Target, a pilus assembly transmembrane protein from the Rhizobium/Agrobacterium group (possibly a single domain of it): MTPSFSAKMPRPNAPETIDLEFAVENALAIAEDIDGPDVFVTADGPKIVLSGWLATEEEIDRAGKIAATICGIARVDNQIVRG

Starting binder, a nanobody, numbered sequentially along its chain: QVQLQESGGGLVQPGGSLRLSCAASGSISDSDVVGWYRQAPGKQREPVAISLNPDETLYAEPVKGRFTISRDNAQNKVYLQMNSLKPEDTAVYYCWLFDIETNVVSWGQGTQVTVSS

Computed backbone of the complex, before any changes:
């Protein structure tokens, strides 16, 4: 929903805040140099969908692994493309 | 939902150290994600340190080598050891915990850290 590198995080009690998205967005924002221009984290029911683009396959894989560590590998749909 | 309460903030000289504590009202599981973020006046809040599990941690570039996040499951606490503090570290620091079983984030109220020359 909100890009992790440019997004202002809402307060925890805001109705539009999705706690799973918050956890994953924080981890991706901080992890190494994954901070490409456009990575998006969206909760889709029990799943986390990663989308947008990163420069390398290594960064894409790293983003997926971080999300999987937080919410479980079966819940991650890594749709980030190389760009 | 676990409730969190930070402590340990204060005024410190540049080069000094502080240890922040975050007391949880319930058990902290190894599968929980715990972290700290900070917000300085007039700036967006930014993540500082995240413990994905007891063995994996992430640190924001400005604090690498100076800050250490840790857990004490026996006491239901999370810590942030802050060394070699700089004026740029001045902010309100918040702890948070993500419970994978409930998909709920718990937030602390924040503790002020001021580093003044």
């Amino acid at each position: 929903m909100t890009p992790s590198f440019s997004a202002k995080m809402p307060r925890p009690n805001a109705p539009e805040t999705i706690d799973l998205e918050f956890a994953v967005e924080n981890a991706l924002a901080i992890a190494e140099d994954i901070d490409g221009p456009d990575v998006f984290v969206t909760a889709d029911g029990p799943k986390i969908v990663l989308s947008g683009w990163l420069a390398t396959e290594e960064e894409i894989d790293r983003a997926g692994k971080i999300a999987a560590t937080i919410c479980g590998i079966a819940r991650v749909d890594n749709q980030i493309v190389r760009g | 939902q676990v409730q969190l309460q930070e402590s340990g903030g204060g005024l410190v000289q540049p080069g000094g150290s502080l240890r922040l504590s975050c007391a949880a009202s319930g058990s902290i599981s190894d599968s929980d994600v715990v972290g700290w973020y900070r917000q300085a006046p007039g700036k967006q809040r930014e993540p500082v340190a995240i413990s994905l599990n007891p063995d994996e941690t992430l640190y924001a570039e400005p604090v690498k080598g100076r800050f250490t996040i840790s857990r004490d499951n026996a006491q239901n606490k999370v810590y942030l050891q802050m060394n070699s503090l700089k004026p740029e570290d001045t902010a309100v620091y918040y702890c948070w915990l993500f419970d994978i079983e409930t998909n709920v984030v718990s937030w602390g109220q924040g503790t002020q850290v001021t580093v003044s020359s």

The site was a largely helical face of the target, formed by D19, L20, F22, A23, N26, A27 and I30 in one stretch and T69, I70 and C71 in another. The binder's CDR2 and nearby framework covered the area around A27 and I30, CDR3 lay across D19 to N26, and all three CDRs reached the stretch from T69 to C71. All structures and effects on binding described here were inferred by computation, and none was observed in an experiment.

The first design changed I100->R in the binder's CDR3 and scored about level with the parent sequence, the best design so far. Isoleucine had rested against the target's C71, whereas arginine lay against I70 and hydrogen-bonded to its backbone. The exchange brought no clear advantage and was not kept.

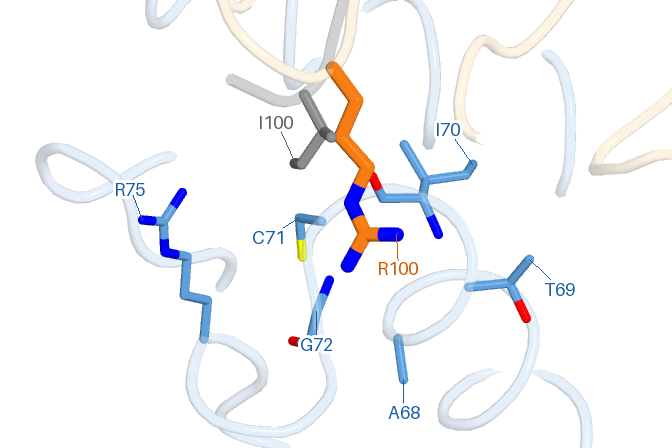
I100->R beside target residues A68 to G72 and R75, with the old side chain in gray, the new one in orange and the target's residues in blue. The close-ups each come from a single predicted structure, whose polar contacts are dashed; the text goes by what most predictions agree on, which may be fewer bonds.

V104->N, also in CDR3, scored below the parent sequence. Valine had only grazed the target's D19, and with asparagine the complex could not be placed reliably. So faint a contact did little to explain the result.

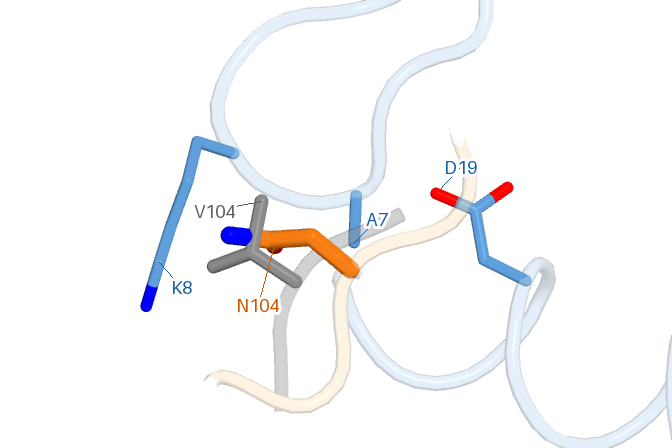
V104->N with target residues A7, K8 and D19.

A design combining V33->T in CDR1 with I100->R scored far above the parent sequence and replaced it. Threonine lay against the target's I70, as valine had, while R100 touched C71 and hydrogen-bonded to the backbone of T69. The binder's V105 and W107 picked up the target's I18, though V105 lost its backbone hydrogen bond to D19. Since I100->R alone had made little difference, the gain pointed to T33, by itself or together with R100. Threonine is nearly valine's shape with a hydroxyl replacing one methyl, but its contacts did not reveal why that helped.

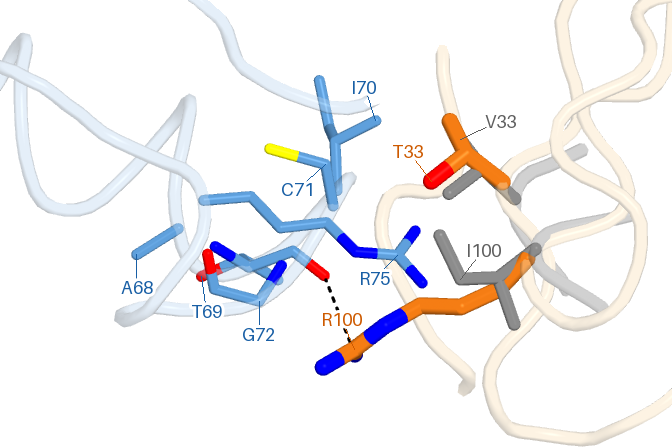
I100->R and V33->T with target residues A68 to G72 and R75.

With R100->H, the design scored below the new parent sequence. Histidine still touched the target's C71, but the hydrogen bond to the T69 backbone disappeared and the binder shifted. The shorter, stiffer side chain may have been less able to reach that backbone.

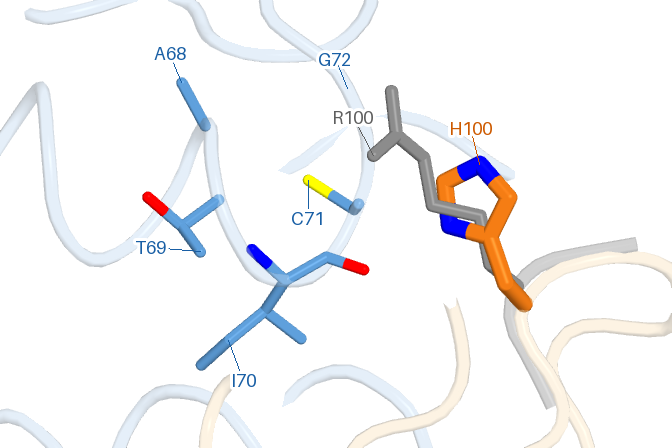
R100->H with target residues A68 to G72.

R100->Q scored on a par with the parent sequence, so arginine stayed. Glutamine hydrogen-bonded to the target's backbone at T69 and I70, lay against I70 and C71, and bonded to R75 through its own backbone. The binder moved, giving up its contacts with the target's I18. Alongside T33, a flexible hydrogen-bond donor seemed to suit position 100, with no need for a positive charge.

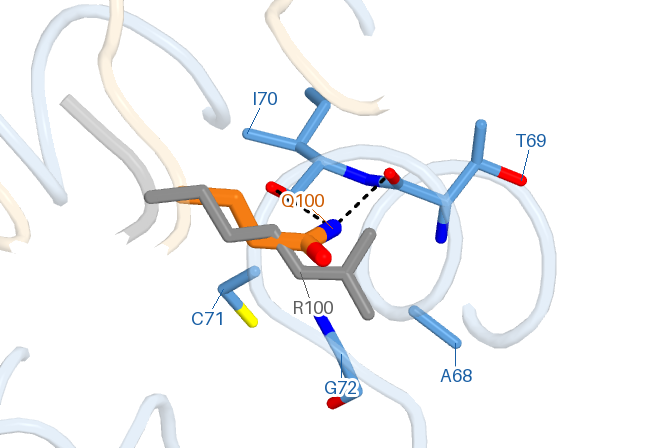
R100->Q with target residues A68 to G72.

Pairing T33->I with L58->R in CDR2 gave a design that scored far below the parent sequence. T33 had touched the target's I70, and L58 had covered A27, I30 and A31, but the new design had no dependable binding arrangement. Extra bulk beside I70 or a charge on that nonpolar patch could have been responsible, and the two were not tested separately.

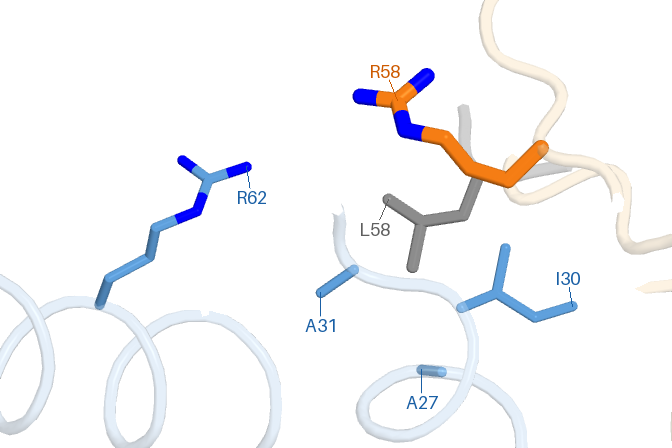
L58->R with target residues A27, I30, A31 and R62.

F98->L in CDR3 scored much the same as the parent sequence and was not adopted. Phenylalanine had spanned the target's L20, I70 and C71, while leucine reached only L20. As the binder shifted, its R100 traded the backbone of T69 for that of I70, its N103 left R75 for L20, and its T33 came away from I70. The aromatic ring appeared dispensable, perhaps because its neighbors could rearrange.

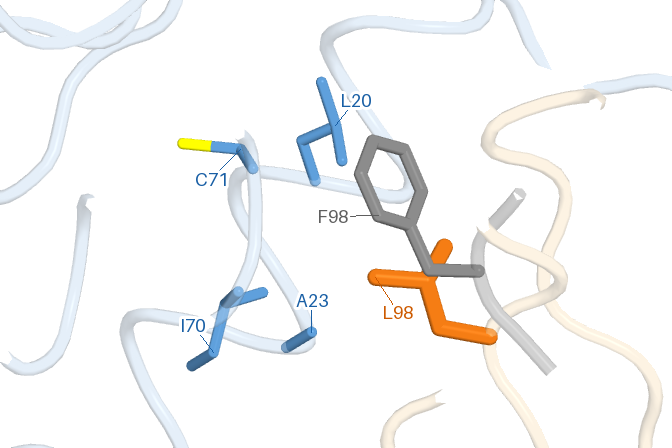
F98->L with target residues L20, A23, I70 and C71.

The CDR2 change L52->F scored far below the parent sequence. Leucine had sat against the target's I66 and I70, and phenylalanine added A27 and T69. Around it, however, the binder's T33 lost I70, P47 lost N26 and L58 lost A27, although W96 gained N26. The ring may have made its extra contacts by disturbing the fit of its neighbors.

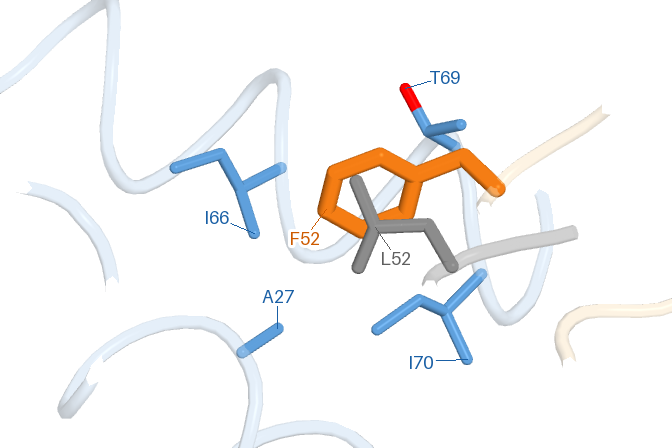
L52->F with target residues A27, I66, T69 and I70.

V105->Y in CDR3 also scored far below the parent sequence. Valine had touched the target's I18 and D19, whereas tyrosine touched I18 and L20. Farther off, the binder's T33 parted from I70 and R100 lost its hydrogen bond to T69. Tyrosine was possibly too large to settle beside D19.

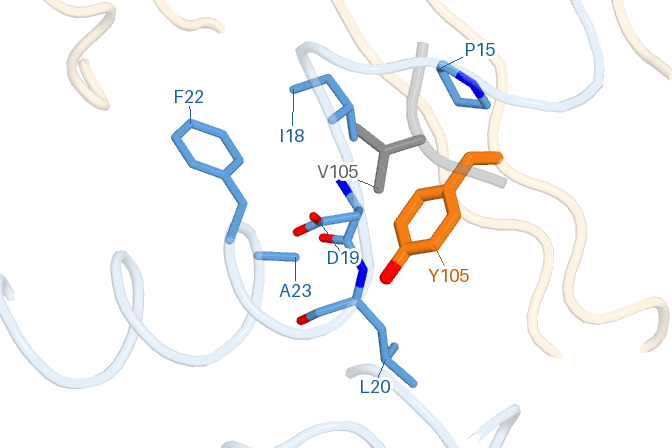
V105->Y with target residues P15, I18, D19, L20, F22 and A23.

Two CDR2 changes together, N53->G and L58->Y, scored far below the parent sequence. N53 had only brushed the target's T69, and glycine made no lasting contact. Tyrosine kept I30 and A31 but missed A27. The binder moved, gaining some contacts but losing others, including the salt bridge from its E56 to the target's R62. Either a looser loop or a bulkier residue at 58 might have caused this.

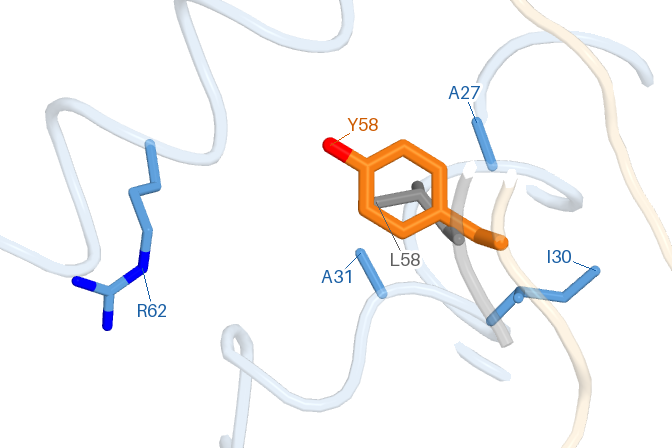
L58->Y with target residues A27, I30, A31 and R62.

When W96->Y was made in CDR3, the design scored far below the parent sequence. Tryptophan had covered the target's F22 and A23, but in the shifted complex tyrosine merely skimmed I70. The binder's T33, R100 and V105 each lost a contact too. A small residue such as A23 leaves room on a helix surface, which the broad indole probably filled better than a single ring could.

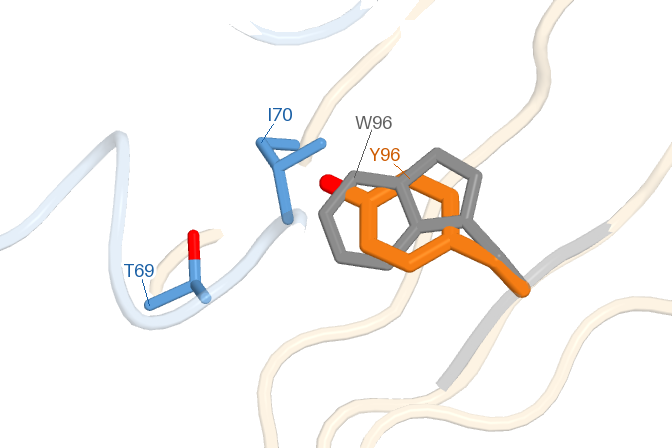
W96->Y with target residues T69 and I70, the old binder overlaid on the new pose.

L52->Q scored far below the parent sequence as well. Glutamine abandoned the target's I66 and I70 for T69, and the binder repositioned. Its Y37 and W107 gained contacts with M9 and F22, but the E56 salt bridge, the R100 hydrogen bond and the T33 contact were lost. A polar amide was presumably a poor partner for two isoleucines. Taken with L52->F, this suggested that both size and nonpolar character mattered here.

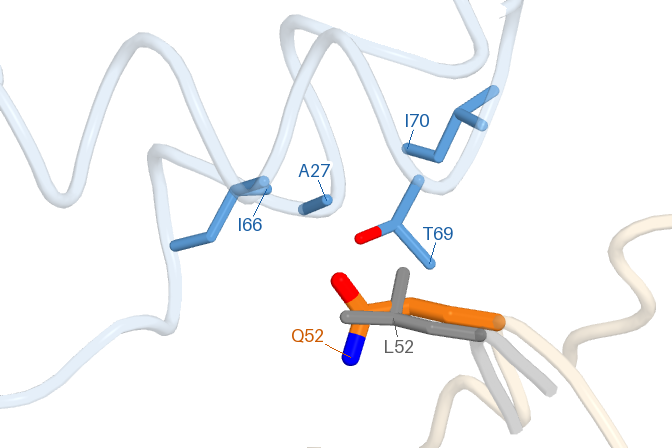
L52->Q with target residues A27, I66, T69 and I70.

The W96->R design scored far below the parent sequence. Where tryptophan had lain on the target's F22 and A23, arginine left the complex without a trustworthy model. Like the tyrosine result, this was consistent with a need for a wide, mostly nonpolar surface at 96.

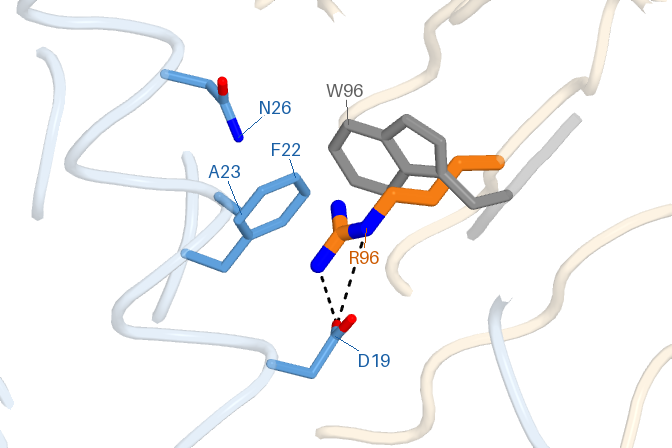
W96->R with target residues D19, F22, A23 and N26.

L52->F combined with F98->A scored below the parent sequence, though by less than L52->F alone. F52 again met the target's A27, I66, T69 and I70, and the binder's L58 again lost A27. Alanine gave up nearly all the contacts of F98, just grazing I70, while the binder's N103 gained L20 and C71, including a hydrogen bond to the C71 backbone. Removing one ring near I70 may have partly relieved the crowding from adding another.

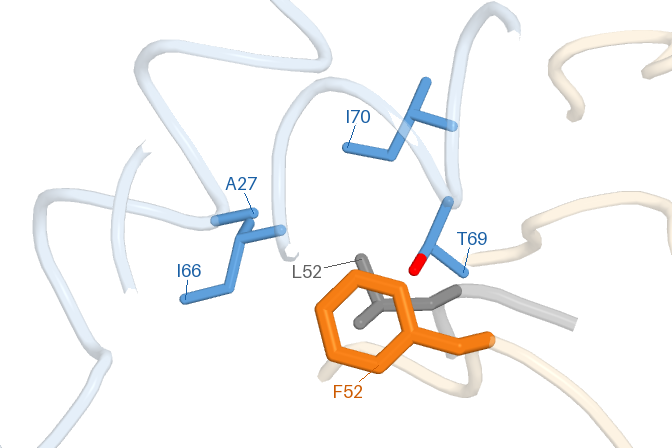
L52->F with target residues A27, I66, T69 and I70.

V105->H scored above the parent sequence and was carried forward. Valine had touched the target's I18 and D19. Histidine lay against D19 and F22 and hydrogen-bonded to D19 through both side chain and backbone. The binder's Y37, K64 and F98 gained contacts with N26, E32 and D19 respectively, while T33 lost I70, R100 lost T69 and W107 lost I18. Smaller than tyrosine and more polar than valine, imidazole plausibly suited a spot between an acid and an aromatic ring.

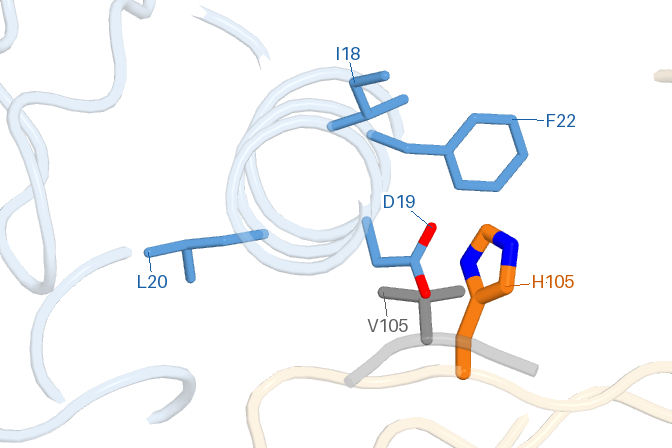
V105->H with target residues I18, D19, L20 and F22.

F98->L, now made with H105 present, scored above the parent sequence and was kept. Phenylalanine had touched the target's D19, L20, A23 and I70, and leucine touched only L20. The binder's R100 gained a hydrogen bond to the C71 backbone, while H105 lost its side-chain bond to D19 and K64 stopped packing against E32. The contacts did not fully explain the gain. Because the same change had been neutral beside V105, its value seemed to depend on histidine, perhaps by giving CDR3 more room.

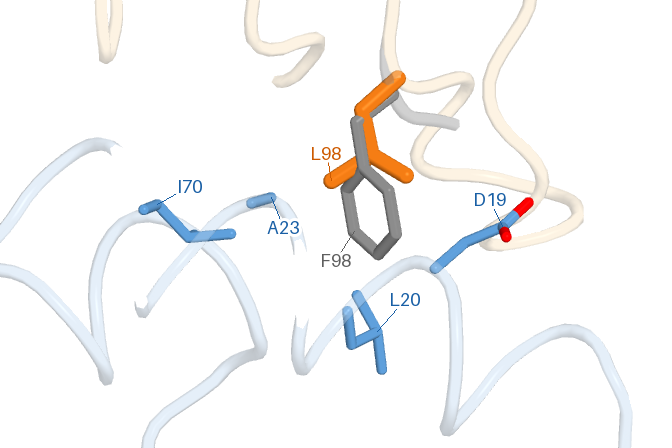
F98->L with target residues D19, L20, A23 and I70.

That design was the best overall. Carrying V33->T, F98->L, I100->R and V105->H, it scored far above the starting nanobody and had a confidently predicted interface.

Final sequence: QVQLQESGGGLVQPGGSLRLSCAASGSISDSDTVGWYRQAPGKQREPVAISLNPDETLYAEPVKGRFTISRDNAQNKVYLQMNSLKPEDTAVYYCWLLDRETNVHSWGQGTQVTVSS

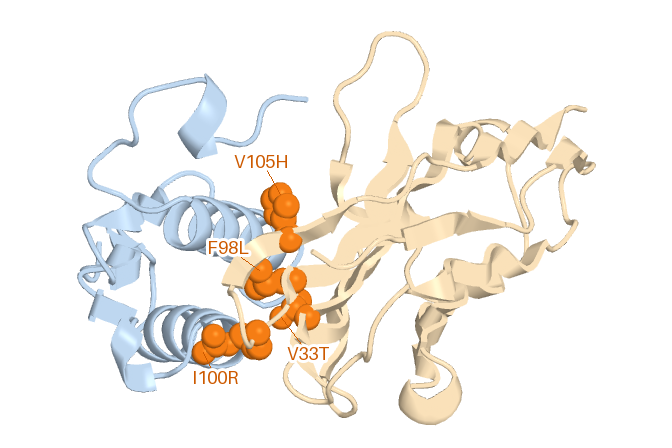
The final complex, with the target in pale blue, the binder in pale orange and the side chains that differ from the start as orange spheres.

For this target, the predictions favored a close-fitting nonpolar core in the binder: tryptophan at 96 over the target's F22 and A23, and leucine at 52 against I66 and I70. Leucine at 58, with P47 and I50, covered the target's N26 to A31, although 58 was never changed alone. The binder's Y37 and W107 also lay on F22, and at the rim its E56 and K64 formed modelled salt bridges with the target's R62 and E32.

The predictions also favored histidine at binder position 105 beside the target's D19 and F22, and leucine at 98 against L20 once that histidine was present. They preferred threonine at 33, paired with a flexible donor such as arginine or glutamine at 100 to reach the target's backbone around I70. They argued against phenylalanine or glutamine at 52, tyrosine or arginine at 96, histidine at 100, asparagine at 104 and tyrosine at 105. Touching more target residues was no guarantee of better predicted binding, and side chains that left room for their neighbors often seemed to serve better.